The target is a GntR family transcriptional regulator from Hyphomicrobiales.

Target sequence: MRRPTAKSEPGLAVTIADKIRVAIVDAEFEFGENLSEDTLATAFEVSRTPVREALNLLQVEGLVNIVPKSGTYVFTPTLEDIAELCDYRTGLEQQAIALTPASDIAETILYLQKQLAVMTDAVAAEDMQAYGRADTEFHLAFFHSCGNRYLQQAYNMILGRVAALRTHLAIRAEGEPDRSFKDHATMIELLADDKRDELATMLQAHILRTKDNYINAFVQFAADRGNGRTARLRRRLAIAN

Starting binder sequence: MKYSPGIILIYVAYDVLSRFGPKMTPEMKEYRAELYSYAAKVLRGDVPADEEKIKELLAEGERLLNQ

The predicted pose of the binder on its target:
């Protein structure tokens, strides 16, 4: 049955993109997972048109890859993606710190402390999605306070991928939340004392450690996924281990 | 105190928890959760930092370390 196409609401595709972005970032979709336009349209109770528009927005952000005649796939990082995103992120965050006006420090600290509290609650509750979201908000605070819209836009273009790496990969690093909390507490203290150079150095060391942890976790993830696929195939073929 | 009491609790937590090592018993994990739940409340300003509560948490951390 053909129905008149409903007019797209202002922001409908953006709203759908936002919800899919959250699901990718929160690891509700796996890296490399196929996203069906028809399934998404059914789930959102909309036509395919706003879903296609949403997926195109997400492709611009690098969160999905639309492959003609094959499908749409969630971001699949390489080791180079992980390393280069962490390196690029470091430069952007250091500049946001440097550009934060002294008059905005007190308000920024209050926001950072709020996010640190959310992170500690999340770890206490073993809610690593909430942990990842608050960790993302912690680092994003400097871009809100820096007053440079181009720097904010530059970070926004990688934000989804950085956040997705955080949620998918940080979960595998036992003990790292404790060290990260100490790092975040130290960053708050350095900002409170207006020690921007020391803060930038601490941030670089923190992200370098994060990069190493993500690389190790991703190598383990890839190995586990391959082993699981092989084990499933051997069971299907009735081959004993 | 010069720094927020919640920030000090994060440093205290790191000092105790880093001494537990890479493998935590279920009791150590429950302690970690209690410590962070309290730190979060103090960071939010929902409760004040209470020296007696902090002393109790530190004593429990030492007890767990000595098992």
């Amino acid at each position: 049955m053909r129905r008149p196409t409903a007019k797209s609401e202002p922001g409908l595709a953006v709203t759908i993109a936002d919800k899919i972005r959250v699901a990718i970032v929160d690891a509700e979709f796996e890296f490399g997972e196929n996203l069906s336009e028809d399934t998404l349209a059914t789930a959102f109770e909309v036509s395919r048109t706003p879903v296609r528009e949403a997926l195109n927005l997400l492709q611009v952000e690098g969160l999905v890859n639309i492959v003609p005649k094959s499908g749409t796939y969630v971001f699949t990082p390489t080791l180079e993606d992980i390393a280069e995103l962490c390196d690029y992120r470091t430069g952007l965050e250091q500049q946001a710190i440097a550009l934060t006006p002294a008059s905005d420090i007190a308000e920024t600290i209050l926001y950072l402390q709020k996010q640190l509290a959310v992170m500690t609650d999340a770890v206490a509750a073993e809610d690593m999605q909430a942990y990842g979201r608050a960790d993302t908000e912690f680092h994003l605070a400097f871009f809100h306070s820096c007053g440079n819209r181009y720097l904010q836009q530059a970070y926004n273009m990688i934000l989804g991928r950085v956040a997705a790496l955080r949620t998918h990969l940080a979960i595998r690093a036992e003990g790292e939340p404790d060290r990260s909390f100490k790092d975040h507490a130290t960053m708050i203290e350095l900002l409170a004392d207006d020690k921007r150079d020391e803060l930038a150095t601490m941030l670089q060391a923190h992200i370098l450690r994060t990069k190493d942890n993500y690389i190790n976790a991703f190598v383990q993830f890839a190995a586990d996924r391959g082993n699981g696929r092989t084990a499933r195939l051997r069971r299907r073929l009735a081959i004993a281990n | 105190m010069k720094y927020s009491p919640g920030i000090i609790l994060i440093y205290v937590a790191y000092d105790v928890l880093s001494r537990f090592g890479p493998k935590m018993t279920p009791e150590m994990k429950e302690y970690r959760a209690e410590l962070y739940s309290y730190a979060a409340k103090v960071l939010r300003g929902d409760v004040p930092a209470d020296e007696e509560k902090i002393k109790e948490l530190l004593a429990e951390g030492e007890r767990l370390l000595n098992q």

All structures and changes in binding described here are computational predictions, and none has been confirmed by measurement.

## Mutant 1: Y3E and Y11W

Relative to the template (the best design so far, here the starting binder), Y3E with Y11W is predicted to make a much poorer binder. In the template, binder Tyr3 rests against target Glu189, while binder Tyr11 lies on Lys182, Ala185 and Glu189 and hydrogen-bonds to Thr186 and Glu189. The mutant cannot be placed reliably on the target. Glutamate may repel Glu189, and tryptophan lacks the tyrosine hydroxyl, but the two effects cannot be separated.

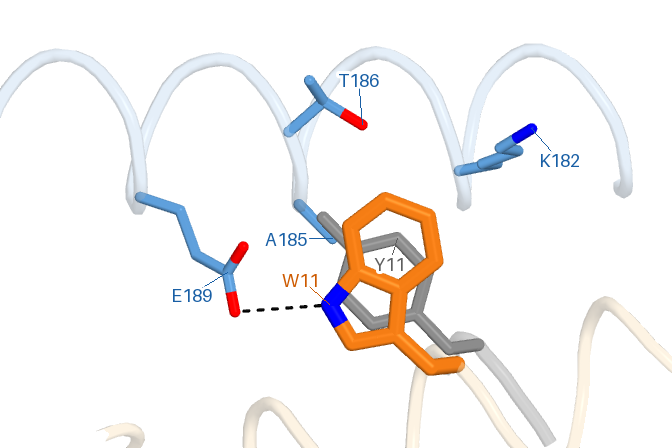
Y11W beside target Lys182, Ala185, Thr186 and Glu189, with the old side chain gray, the new one orange and the target's residues blue. Here and below, any dashes link polar atoms that lie close in one sampled model; the text follows the consensus of the predictions, so the two can differ.

## Mutant 2: A40M

The A40M mutant is expected to bind far worse. Ala40, on the binder's second helix, sits against target Ala117 and Asp121. With methionine there, no dependable binding arrangement emerges, which suggests that the helices approach too closely to admit a long side chain.

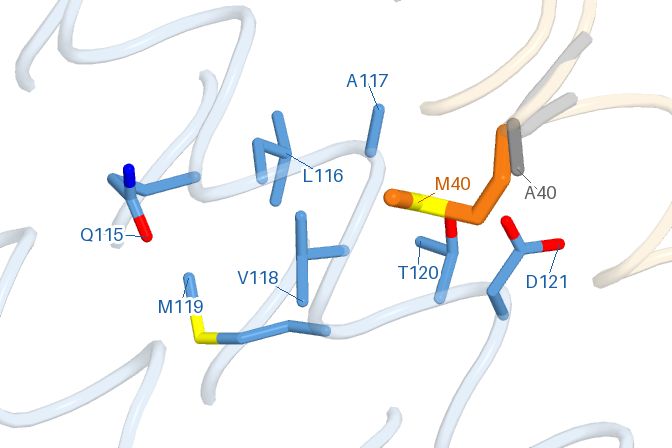
A40M overlaid on the template's pose, near target Ala117, Thr120 and Asp121.

## Mutant 3: P22K and R44Y

With P22K and R44Y, predicted binding deteriorates sharply. Binder Pro22, in a loop, only grazes target Glu174, whereas binder Arg44 forms a salt bridge with target Asp121. The mutant's position on the target is uncertain. Tyrosine cannot supply the charge for that bridge, though losing the proline may also loosen the loop.

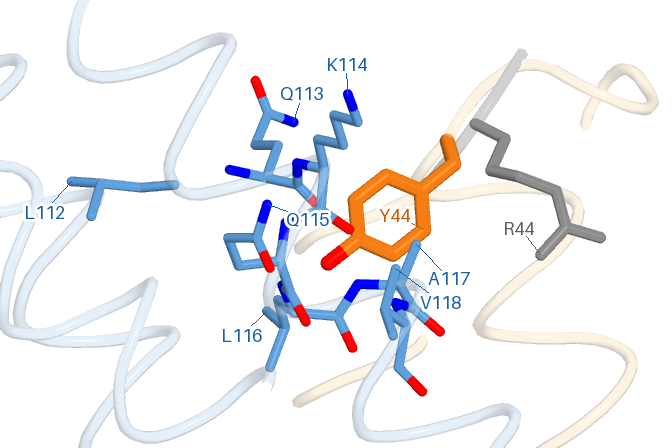
R44Y overlaid on the template's pose, near target Gln113, Leu116 and Ala117.

## Mutant 4: I10A and Y11L

Together, I10A and Y11L make a much weaker binder in the prediction. Ile10, on the binder's first helix, covers target Phe181 and Ala185, next to Tyr11 and its hydrogen bonds to target Thr186 and Glu189. The model finds no convincing complex for the mutant. Alanine gives up nonpolar bulk and leucine has no hydrogen-bonding side chain, so either could be responsible.

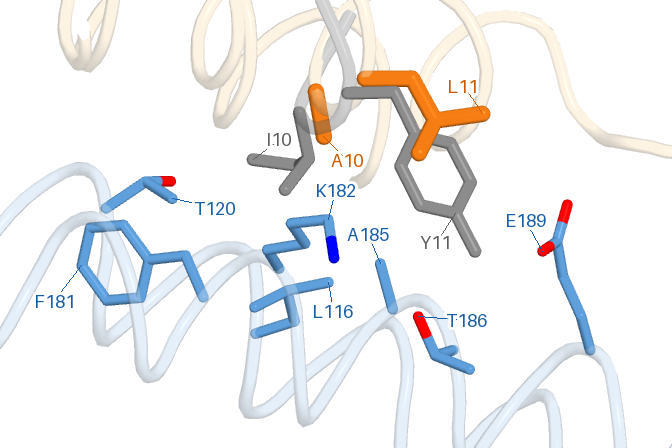
I10A and Y11L overlaid on the template's pose, near target Phe181, Ala185, Thr186 and Glu189.

## Mutant 5: Y14W

The Y14W mutant is predicted to bind worse than the template. Binder Tyr14 lies against target Asp178, Arg179 and Lys182, and tryptophan touches the same residues, so the contacts do not explain the loss. The larger, less polar ring may suit this charged surface less well.

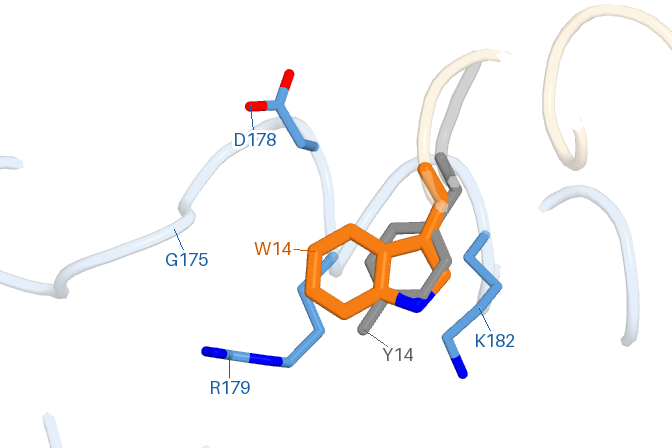
Y14W beside target Asp178, Arg179 and Lys182.

## Mutant 6: Y36V

For Y36V, computed binding falls steeply. Tyr36, on the binder's second helix, spans two stretches of the target, touching Thr120 and Val123 on one side and Asp178 and Phe181 on the other. It also hydrogen-bonds to Asp178. The valine mutant has no well-defined placement, plausibly because so short a side chain can neither fill this space nor make that bond.

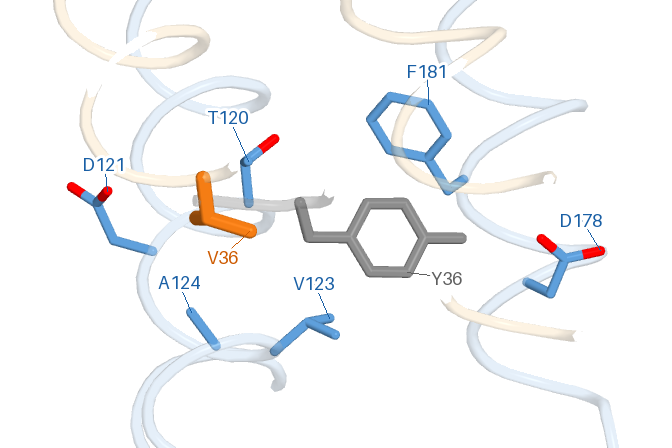
Y36V among target Thr120, Val123, Asp178 and Phe181.

## Mutant 7: Y36D

Y36D yields a far poorer predicted binder than the template. Again the model cannot settle on a complex. Aspartate is polar, but it lacks the ring that meets target Val123 and Phe181, and it would bring a negative charge toward Asp178. Taken with valine, this suggests that a short side chain is inadequate here, whether polar or not.

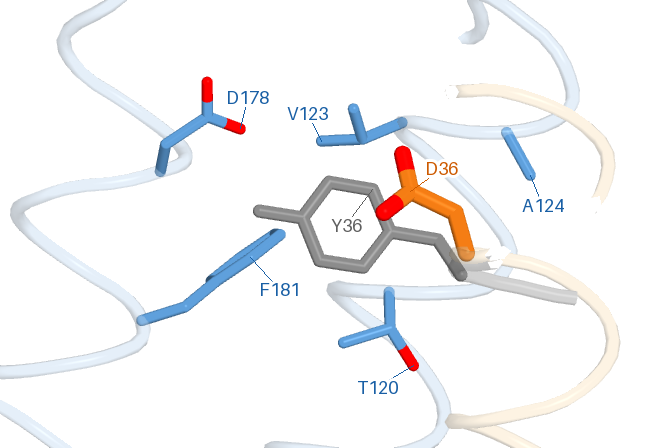
Y36D overlaid on the template's pose, near target Thr120, Val123, Asp178 and Phe181.

## Mutant 8: Y3R

The Y3R mutant is expected to bind better. Where Tyr3, in the binder's N-terminal loop, simply leans on target Glu189, arginine forms a salt bridge with it. The complementary charge is the likely source of the gain, and it is consistent with the loss in mutant 1, which includes glutamate here. Y3R is carried forward in the template.

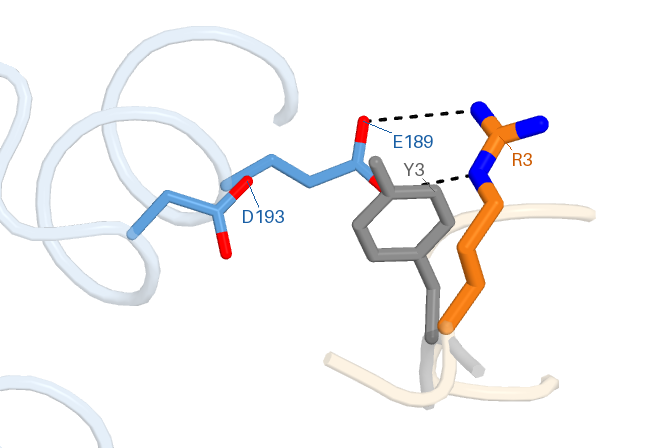
Y3R beside target Glu189 and Asp193.

## Mutant 9: I10L and Y36F

With I10L and Y36F, predicted binding drops far below that of the new template. Both replacements are conservative, yet no trustworthy complex results. Phenylalanine keeps the ring at binder position 36 but cannot hydrogen-bond to target Asp178, and leucine changes the shape presented to target Phe181 and Ala185. The hydroxyl may matter, but this pair does not isolate it.

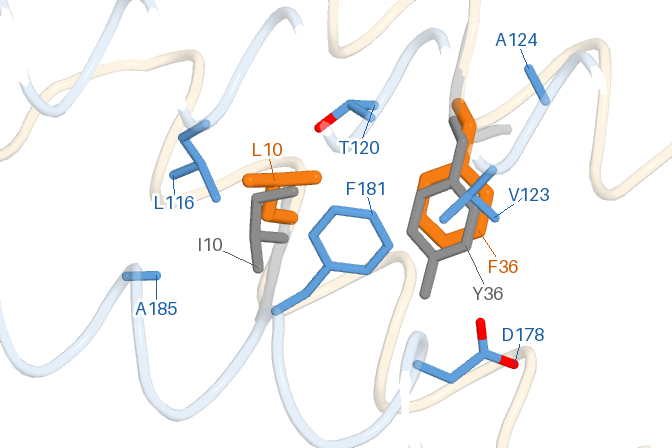
Y36F and I10L near target Thr120, Val123, Asp178, Phe181 and Ala185.

## Mutant 10: L43I and R44Y

L43I with R44Y makes a much poorer binder in the model. Isoleucine keeps the contacts of binder Leu43 with target Leu116 and Ala117 and also reaches Gln113. Tyrosine at binder position 44 rests on Ala117, and the salt bridge to Asp121 is gone. That loss is the more obvious suspect, as in mutant 3, although R44Y is never tested alone.

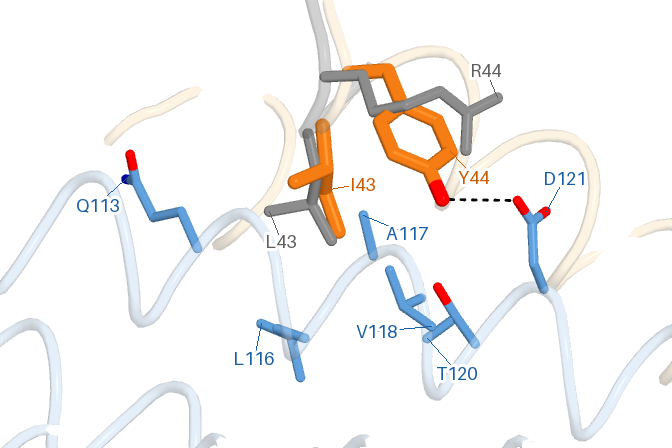
L43I and R44Y near target Gln113, Leu116, Ala117 and Asp121.

## Mutant 11: R32Q and Y36M

The mutant carrying R32Q and Y36M is predicted to bind far worse. In the template, the binder engages target Asp178 through a salt bridge from Arg32 and a hydrogen bond from Tyr36. Glutamine has no charge and methionine has neither ring nor hydroxyl. Weakening both links at once could explain why the mutant has no reliable placement.

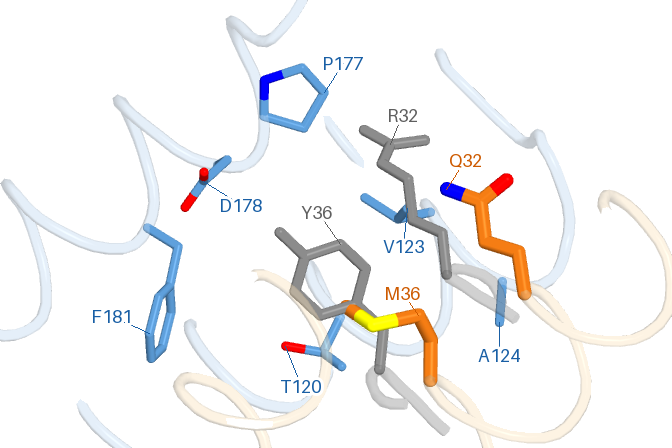
Y36M and R32Q near target Val123, Pro177, Asp178 and Phe181.

## Mutant 12: A40H

For A40H, expected binding deteriorates greatly. A ring replaces the binder methyl group that meets target Ala117 and Asp121, and the complex becomes uncertain. Histidine and methionine differ in chemistry but are both much larger than alanine, so crowding is the simplest explanation for both results.

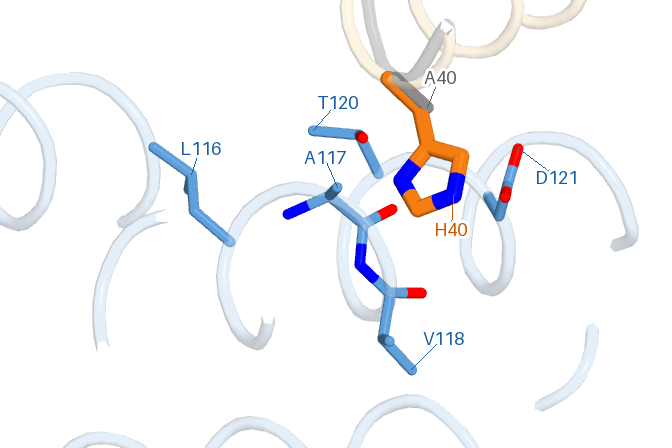
A40H overlaid on the template's pose, near target Ala117, Thr120 and Asp121.

## Mutant 13: A33L and L43F

Relative to the template, A33L with L43F gives a much weaker predicted binder. Leucine at binder position 33 keeps the contact with target Ala124 and adds Glu126, while phenylalanine at 43 stays on Leu116 and Ala117. Between them, binder Tyr36 gains Ala124, and Ala40 trades Ala117 for Thr120. The extra bulk may shift the second helix, but the contacts do not clearly account for so large a loss.

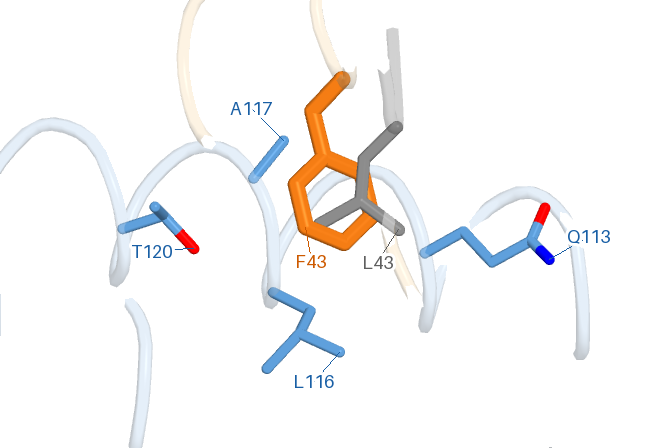
L43F beside target Gln113, Leu116, Ala117 and Thr120.

## Mutant 14: L17E and R32F

The L17E and R32F mutant is expected to bind much worse. Binder Leu17 rests against target Asp178, the salt-bridge partner of binder Arg32, and the mutant cannot be positioned with any certainty. The pair removes a positive charge and adds a negative one beside that aspartate, which probably turns attraction into repulsion.

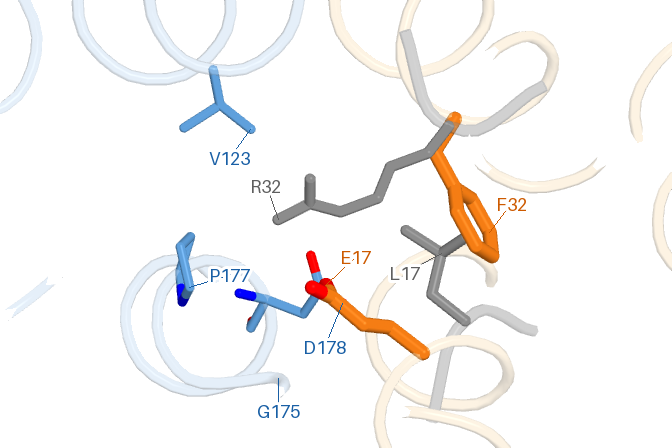
L17E and R32F overlaid on the template's pose, near target Pro177 and Asp178.

## Mutant 15: E30A and A33K

With E30A and A33K, predicted binding improves. Position 30, on the binder's second helix, makes no lasting contact with the target before or after. Lysine at 33 touches target Ala124 as alanine does, and binder Ala40 gains Thr120 while keeping Ala117. No new salt bridge appears, so the contacts explain little. Both replacements make the binder's charge more positive, which may suit the acidic residues at this site, but neither can be credited alone. Both join Y3R in the template.

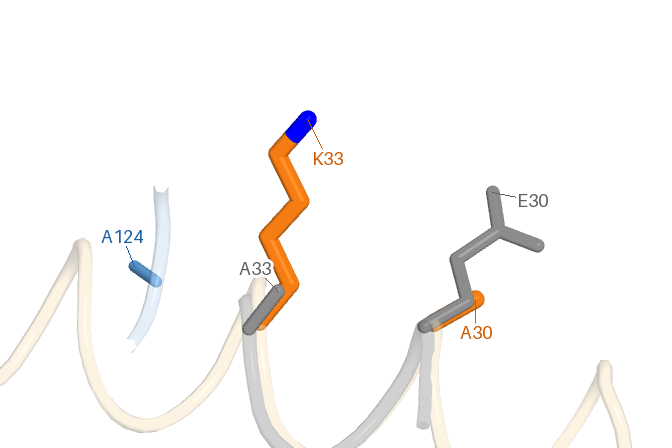
A33K and E30A, shown with target Ala124.

## Mutant 16: L17A

L17A makes a far poorer binder than the updated template, according to the prediction. Alanine still touches target Asp178, so the loss is not evident from the contacts. The larger leucine may fill space around that aspartate or support the binder's first helix.

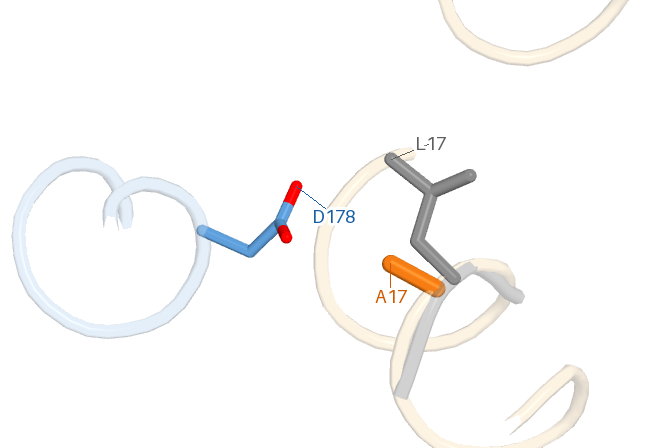
L17A beside target Asp178.

## Mutant 17: L17A and L58I

The mutant combining L17A and L58I is also predicted to bind far worse. Binder Ala17 now only brushes target Asp178, and position 58, on the third helix, has no consistent target contact as either residue. The first helix appears to shift, since binder Ile7 loses target Ala185, Ile188 and Glu189. New links form elsewhere: a backbone hydrogen bond from binder Met1 to target Ala192, a salt bridge from Arg3 to Asp193, and a hydrogen bond from Tyr14 to Thr120. These evidently do not compensate. L17A alone already brings a large loss, so the effect of L58I is unclear.

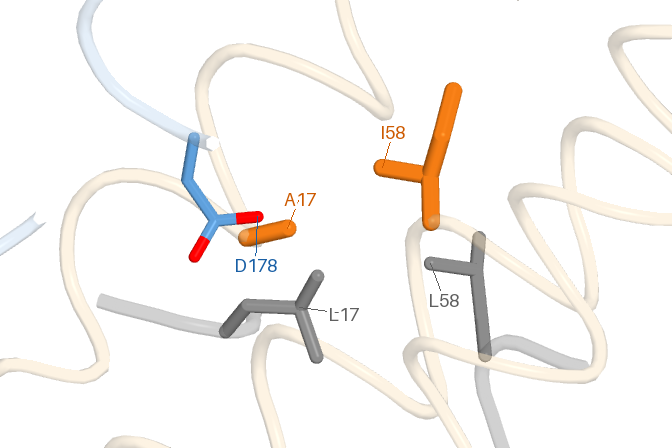
L17A and L58I, shown with target Asp178.

## The final design

The best design is mutant 15, which carries Y3R, E30A and A33K. It is predicted to bind far better than the starting binder, and its interface is modelled with confidence.

Final binder sequence: MKRSPGIILIYVAYDVLSRFGPKMTPEMKAYRKELYSYAAKVLRGDVPADEEKIKELLAEGERLLNQ

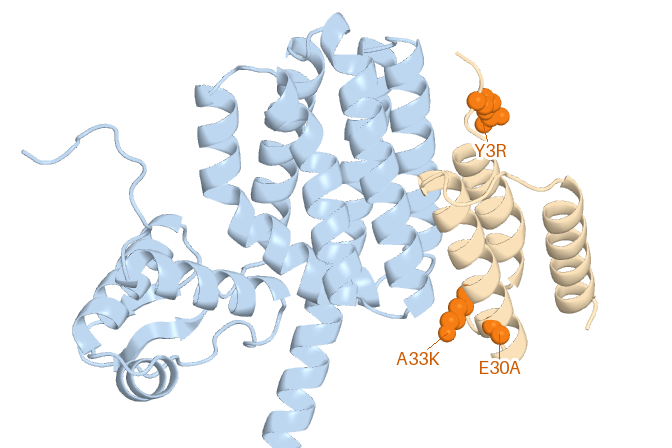
The final complex, with the target pale blue, the binder pale orange and the side chains that differ from the start as orange spheres.

## What this target wants from a binder

The predictions favor a binder whose first two helices cover the target's nonpolar patches and meet its acidic residues with positive charges or hydrogen-bond donors. Binder Arg3 pairs with target Glu189, Arg32 with Asp178, and Arg44 with Asp121. Only the first is supported by a single replacement, but every mutant that removes either of the others fares much worse.

On the binder's first helix, the predictions favor keeping nonpolar Ile7 and Ile10 over target Phe181, Ala185 and Ile188, and Tyr11 for its hydrogen bonds to Thr186 and Glu189. Position 14 prefers tyrosine to tryptophan, and position 17 prefers leucine to alanine. On the second helix, they favor Tyr36, with its ring against target Val123 and Phe181 and its hydroxyl toward Asp178, a small alanine at 40, and Leu43 against Leu116 and Ala117. Lys33 and Ala30 are favored as a pair.

The changes to avoid, on these predictions, are bulk at binder position 40, short side chains at 17 or 36, and probably negative charge facing target Asp178 or Glu189. Extra contacts are a poor guide on their own, since several mutants gain them and still lose heavily in predicted binding.